Side chains at the interface of a minibinder and a MerR family regulator

Our target is a MerR family DNA-binding transcriptional regulator from Natronospirillum, possibly just one domain of it. The site is mostly helical, with leucines and aromatic rings lying alongside charged side chains.

The target sequence is: MPDTKQQTWTINELSREFDITPRSIRFYESEGLLAPAREGQKRIYARKDRVRLKLILRGKRLGFSLAETRELFELYDESNGNNDRQLSVMIRKVRERQAALQQQLVDLRIVQEELRNAEARCWNSMSADGQTRLRDELDNQGGPQ

We start from this 90-residue minibinder: MSKLEGYEKIESILNKIIASEPGEIDLDELMQEILTIAKEANVAKSVKIQIFLLDAVMLEYDEDKDPELYKKIKEHARAAKKAVQEAMKQ

Predicted structure:
């Protein structure tokens, strides 16, 4: 018989398997308990994600909060030399900060262009004599000698 | 079920796991029993933590059947047994 062992799951497949809503699965991701890969807008869950989902549900049965369950995942990863979960959380945080910085760069470029255009309008409204005088001043900015 | 009764039952199951070799016992069935007992007896948090860690390595083993993971199952079962024994002294 061929090996039919499944390697990836969709959110709907996991929802049906564990009888929980896709909203709950997305919530566990937002809480940092699951880290599915993305294929476009589609979430792709690996076998490790399926194991973690099982453990979330078992943690609830034992009376652990989701925060406590997150701590237990970290403890388990440390005890087995597997830091992938912690590294995934850190990578996600780094990417969020990089995206915020990228947006700041875009905003700064817009402001720089607005200032450049405002300066150009000022030059164009100035008399020829005024333009010459100011250009000489700017070329010598930094005081005498 | 009393906490002492729960601890004794969990310890008995953990002893079976520690003494076993791959394929000799149904790990999932035994873990389901442990989870049920732990909830019914409301065992100490220290014991619940070790049960969770044991369950995590068992679930990883079920996915890959890696013999090295079976060694870790036994290590975690011994840690859980130690936590149970300490809790019984309370």
């Amino acid at each position: 018989m061929p090996d039919t062992k499944q390697q990836t799951w969709t959110i709907n497949e996991l929802s049906r398997e564990f009888d929980i809503t896709p909203r709950s699965i997305r919530f566990y991701e937002s809480e940092g308990l699951l880290a599915p890969a993305r294929e476009g807008q589609k979430r792709i869950y690996a076998r490790k994600d399926r194991v973690r989902l099982k453990l979330i549900l078992r943690g609830k049965r034992l009376g652990f909060s989701l925060a406590e369950t997150r701590e237990l995942f970290e403890l388990y990863d440390e005890s087995n030399g597997n830091n992938d979960r912690q590294l995934s959380v850190m990578i996600r945080k780094v990417r969020e900060r990089q995206a915020a910085l990228q947006q700041q760069l875009v905003d700064l470029r817009i402001v720089q262009e607005e200032l450049r255009n405002a300066e150009a309008r000022c030059w164009n409204s100035m008399s020829a004599d005024g333009q010459t005088r100011l250009r000489d001043e700017l070329d010598n900015q930094g005081g005498p000698q | 079920m009393s906490k002492l009764e729960g601890y004794e039952k969990i310890e008995s199951i953990l002893n079976k796991i520690i003494a076993s070799e791959p394929g000799e016992i149904d790990l999932d069935e035994l873990m389901q029993e442990i989870l049920t007992i732990a909830k019914e007896a409301n065992v100490a948090k220290s014991v619940k933590i070790q049960i969770f860690l044991l369950d995590a390595v068992m679930l990883e083993y079920d996915e890959d059947k890696d013999p090295e993971l079976y060694k870790k199952i036994k290590e975690h079962a011994r840690a859980a047994k130690k936590a149970v024994q300490e809790a019984m002294k309370q």

All structures and binding outcomes here are computational estimates, and none has been measured. The binder lays its third helix along the site, with further contacts from its second and fourth. Every substitution is in the binder, and each design is compared with the parent sequence, meaning the best one so far.

We begin in the third helix with K48->V + E63->Q, which is predicted to weaken binding greatly. Valine still meets the target's F64 but cannot make lysine's hydrogen bond to the backbone of target L62. Glutamine stays against target R47 and V51, without the salt bridges to target R47 and R50. The second helix also loses contacts with target R61, so the cause is hard to locate.

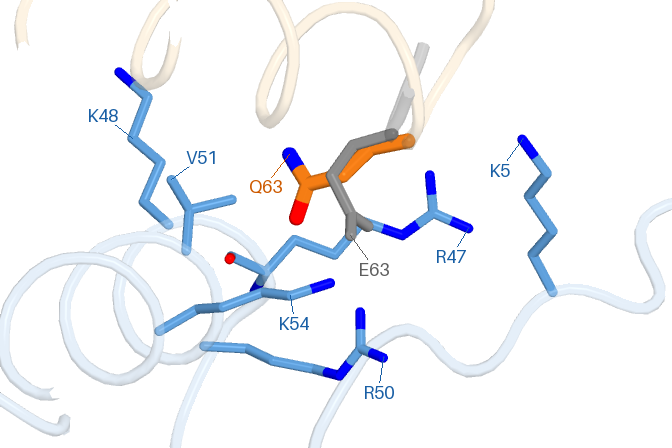
E63->Q near the target's R47, R50 and V51, with the old side chain gray, the new one orange and target residues blue. In every panel, a dashed line is a polar contact in that particular model; the text follows the consensus of the predictions, so the two can differ.

For L35->A + F52->L, the predicted effect is strongly negative. In the parent, L35 of the second helix rests against the target's R61 and L62, while F52 sits among target L55, G59, F64, T69, L72 and F73. The variant cannot be placed reliably, but shrinking both side chains plausibly leaves hydrophobic space unfilled.

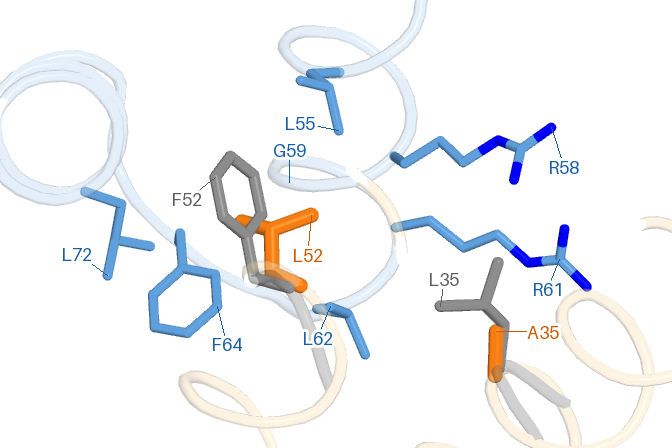
F52->L + L35->A, laid onto the parent's pose, with target L55, R61, L62, F64 and L72.

F52->Y + L53->N + L59->M also brings a large predicted loss. Its bound position is uncertain, so we reason from the parent. Tyrosine would bring a hydroxyl into a largely nonpolar pocket, and asparagine would put a polar amide against the target's L75 and Y76. Methionine is a milder change for the leucine beside target K54, L55 and R58.

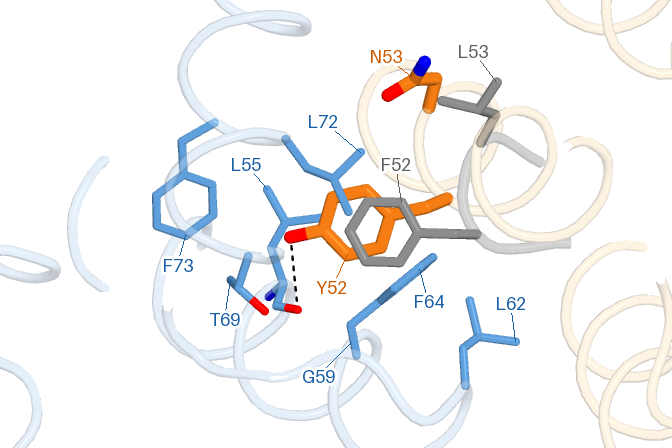
F52->Y + L53->N, with target L55, F64, T69, L72 and F73.

Next, I49->Y + I51->Q is predicted to weaken binding sharply. The parent's I49 lies against the target's F64 and L72, and its I51 only grazes target L62. No dependable pose emerges. Tyrosine may be too bulky, or glutamine may disturb the binder's own hydrophobic packing.

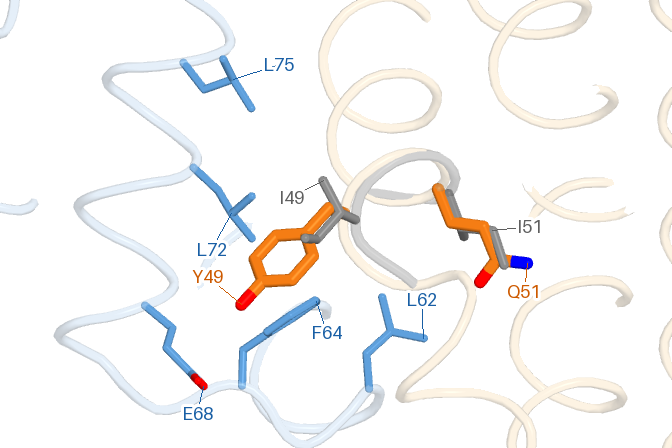
I49->Y + I51->Q, placed on the parent's pose, near target L62, F64 and L72.

With Q32->E + Q50->R, we get a predicted gain. In the second helix, a hydrogen bond to the target's R61 becomes a salt bridge, a natural pairing for glutamate. Position 50 has no consistent target contact before or after. The salt bridge is thus the likelier explanation, although the substitutions are not tested apart. Both carry forward into the new parent sequence.

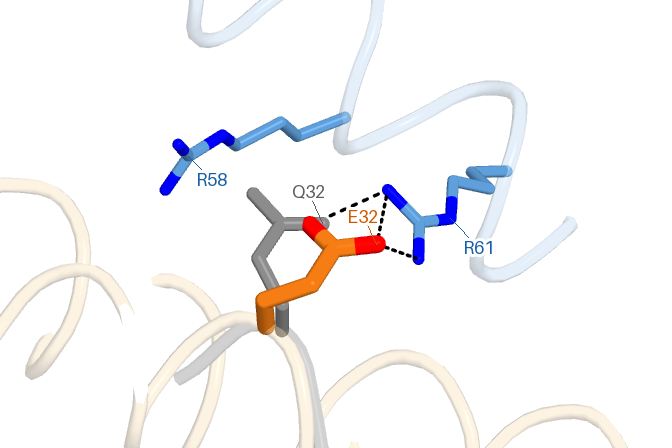
Q32->E beside the target's R58 and R61.

E32->R + K39->T + I49->L has a strongly negative predicted effect. Arginine at 32 gives up the salt bridge and brings positive charge near the target's R61. Position 39 stays marginal. Leucine at 49 keeps target L72, but both it and the binder's F52 lose target F64. Either the charge reversal or the looser packing could matter.

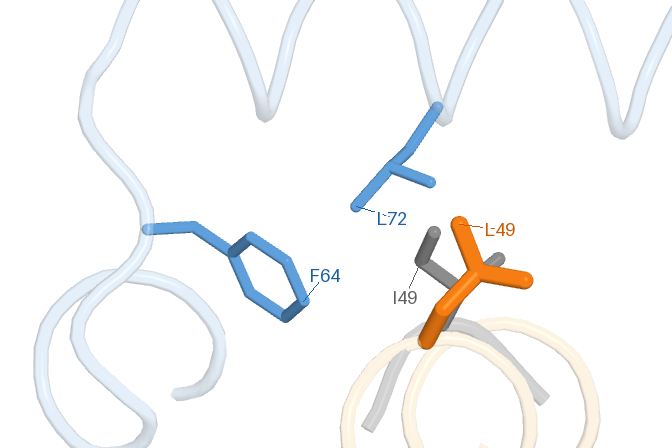
I49->L with the target's F64 and L72.

K45->L + F52->W + E60->R is predicted to weaken binding. Leucine reaches target F64 and V94 but forfeits lysine's salt bridge to target E68. Tryptophan hydrogen bonds to the backbone of target L55 and retains target L72 and F73, while losing G59, F64 and T69 on the target. Arginine lacks glutamate's hydrogen bond to target Y76. New contacts from the binder's R50 and H76 apparently do not compensate.

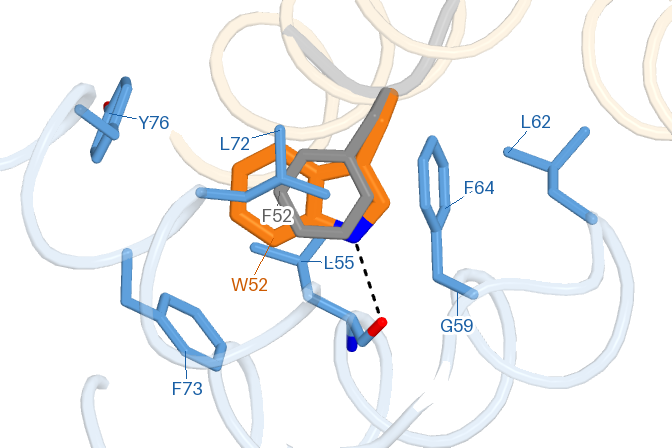
F52->W, with the old binder laid onto the new pose, among target L55, L62, F64, L72 and F73.

A large predicted loss follows from I51->T + E63->D + H76->W. In the parent, I51 is peripheral to the interface, E63 pairs with the target's R47 and R50, and H76 in the fourth helix hydrogen bonds to target N80. Aspartate keeps the charge with less reach, and the others change polarity or bulk. Without a trustworthy pose, we cannot say which matters.

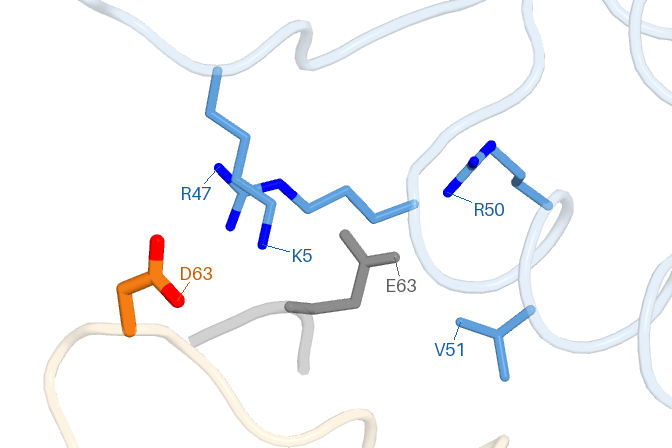
E63->D, laid onto the parent's pose, near target K5, R47, R50 and V51.

For I49->M + E63->R, the predicted effect is again strongly negative. Arginine touches the target's R47, but like charges now stand where the salt bridges were. Methionine repeats what we saw with leucine: target L72 is kept, while binder positions 49 and 52 both lose target F64. This suggests that isoleucine's branched shape helps seat this part of the helix.

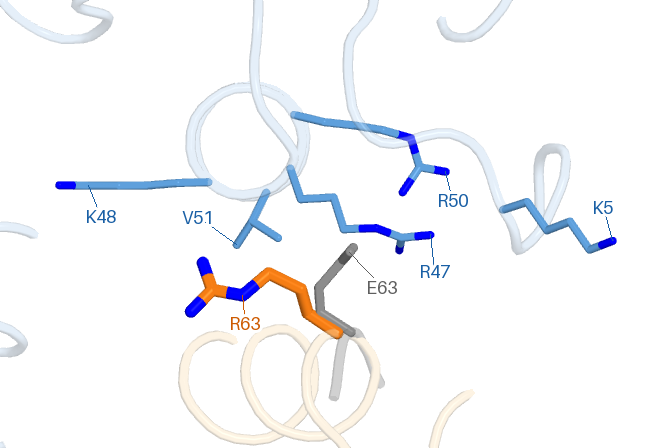
E63->R near the target's K5, R47, R50 and V51.

L53->F + D62->L + E63->M is predicted to strengthen binding. Phenylalanine keeps the target's L75 and Y76 and extends to its L72 and Q86, plausibly covering more nonpolar surface. Leucine at 62 only brushes target M1 and R47. Methionine lies along target R47 and forms a backbone hydrogen bond with it, so the old salt bridges at 63 are dispensable in this setting. Elsewhere, binder D28 gains a salt bridge to target K54, and binder R50 a hydrogen bond to target N83. We cannot divide the credit, and all three substitutions join the parent sequence.

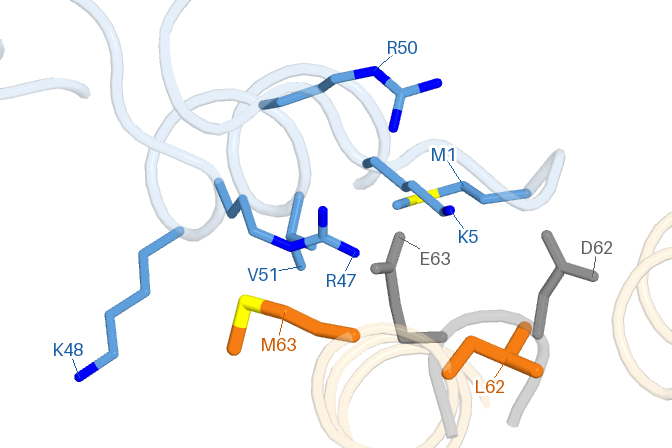
E63->M + D62->L with the target's M1, R47, R50 and V51.

Now F52->I + A56->K + E60->L gives a large predicted loss. Isoleucine reaches only the target's L62 and F64, leaving most of the pocket that phenylalanine occupied. Lysine at 56 stays against target L55 and Y76 and adds a salt bridge to target D77, while leucine at 60 drops the hydrogen bond to target Y76. The vacated pocket probably outweighs the new charge pair.

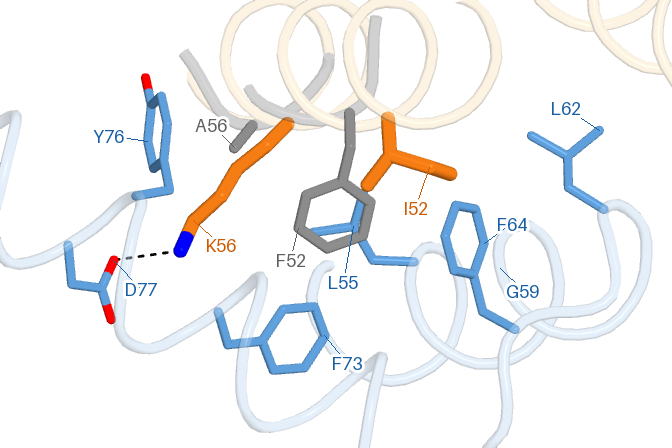
F52->I + A56->K among target L55, L62, F64, Y76 and D77.

L35->E + F52->A + V57->S is predicted to weaken binding severely. The model finds no convincing placement. Alanine removes the ring at 52, glutamate puts a charge where leucine met the target's R58, R61 and L62, and serine replaces the valine against target Y76. Each sacrifices nonpolar surface, a likely reason for the result.

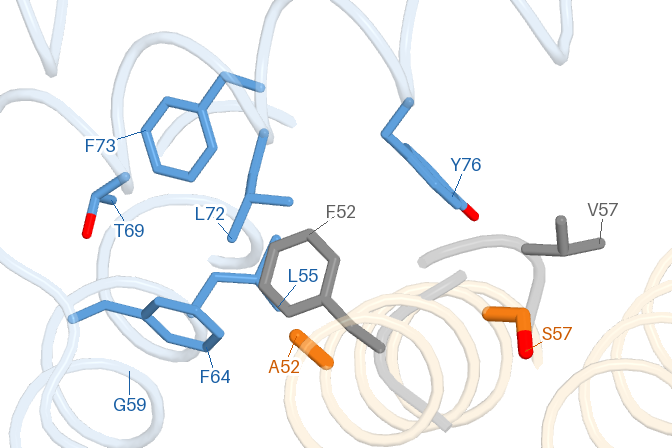
F52->A + V57->S with target L55, F64, L72, F73 and Y76.

With E60->F + K72->D, predicted binding is essentially unchanged. Phenylalanine trades the hydrogen bond to target Y76 for packing against the target's K48, V51 and Y76. In the fourth helix, aspartate loses lysine's hydrogen bond to the backbone of target N80. These changes may be minor or may offset one another, and the parent stays.

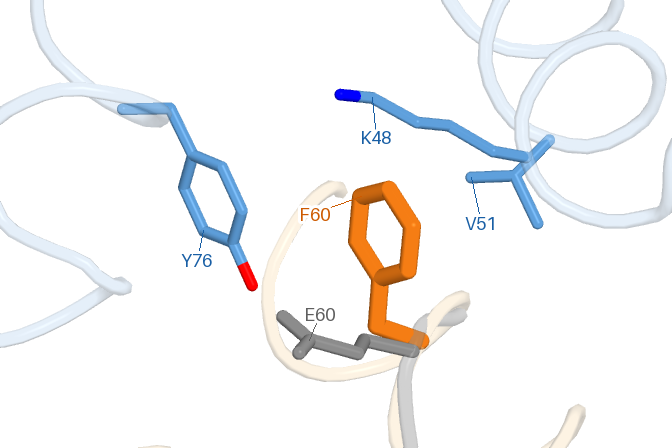
E60->F beside the target's K48, V51 and Y76.

D28->N + L59->M + H76->A likewise has a neutral predicted effect. Asparagine replaces salt bridges to the target's K54 and R58 with a hydrogen bond to that arginine. Methionine covers much the same patch as leucine, including target V51, K54 and L55, and alanine largely withdraws from target N83. These positions seem to allow some latitude, but we keep the parent.

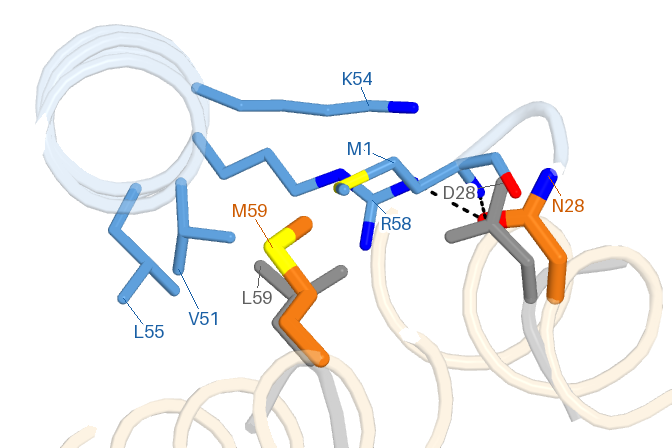
L59->M + D28->N with target M1, V51, K54, L55 and R58.

K48->R + R50->W makes little predicted difference and is not adopted. Arginine preserves lysine's hydrogen bond to the backbone of target L62 and its packing near target F64, as a long hydrogen bond donor can. Tryptophan exchanges the hydrogen bond to target N83 for contact with target L87 and M90, apparently an even trade.

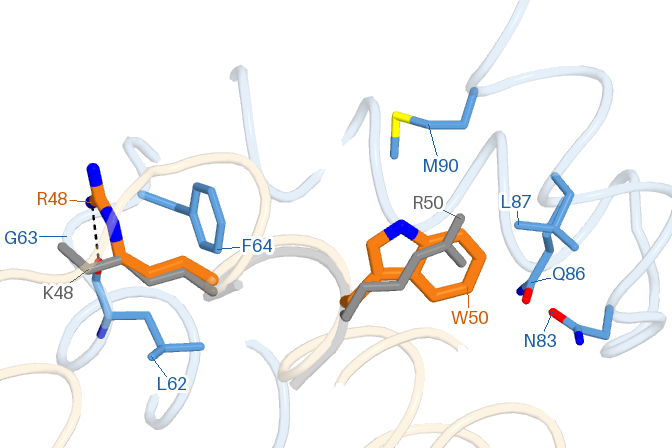
R50->W + K48->R with the target's L62, F64, N83, L87 and M90.

For F53->N + L59->K + E60->Y, we see a large predicted loss. The pose is unreliable, so the explanation is tentative. Asparagine removes the ring lying against the target's L72, L75 and Y76, and lysine brings positive charge close to target K54. Tyrosine at 60 is a less obvious suspect, since phenylalanine was tolerated there.

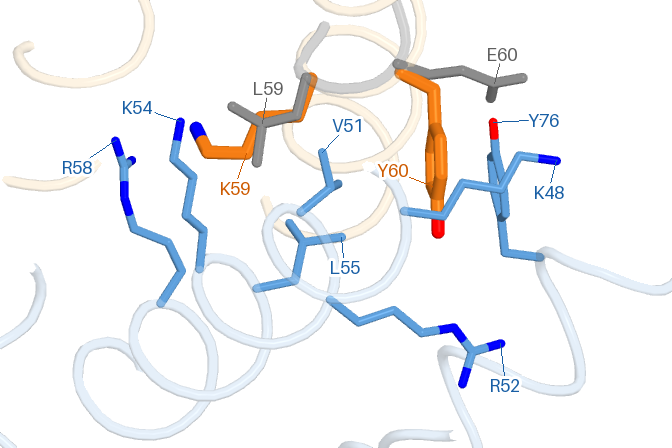
L59->K + E60->Y near target V51, K54, L55, R58 and Y76.

The best design overall carries Q32->E + Q50->R + L53->F + D62->L + E63->M. It has a confidently modelled interface and a large predicted gain over the start.

Its sequence is: MSKLEGYEKIESILNKIIASEPGEIDLDELMEEILTIAKEANVAKSVKIRIFFLDAVMLEYLMDKDPELYKKIKEHARAAKKAVQEAMKQ

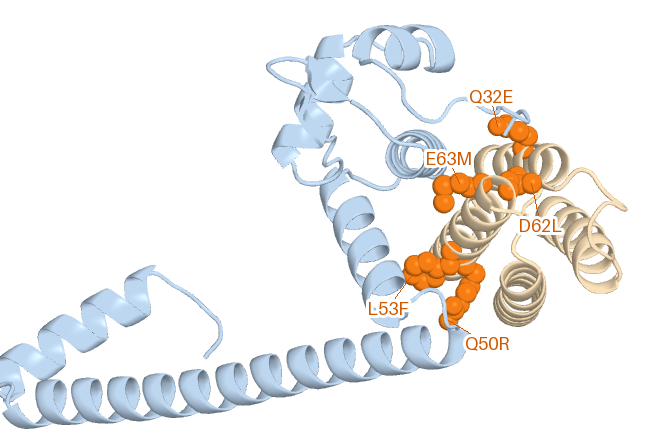
The final complex, with the target pale blue, the binder pale orange and side chains that differ from the start as orange spheres.

So what does this target want? The predictions favor a hydrophobic center on the binder's third helix: phenylalanine at 52 in the pocket lined by target L55, F64, L72 and F73, isoleucine at 49 against target F64, and phenylalanine at 53 against target L75 and Y76. Every design that replaces F52 or I49 has weaker predicted binding, though always with other substitutions present. Binder L35, A56, V57 and leucine or methionine at 59 complete the nonpolar face.

Around that center, the predictions favor glutamate at binder position 32 facing the target's R58 and R61, and lysine or arginine at 48 reaching the target backbone. The best design also keeps its K45 paired with target E68. Methionine suits binder position 63, while 28, 50, 60, 72 and 76 appear more forgiving. The predictions argue against shrinking the central side chains, making them polar, or placing positive charge at binder positions 32, 59 or 63, beside the target's own arginines and lysines.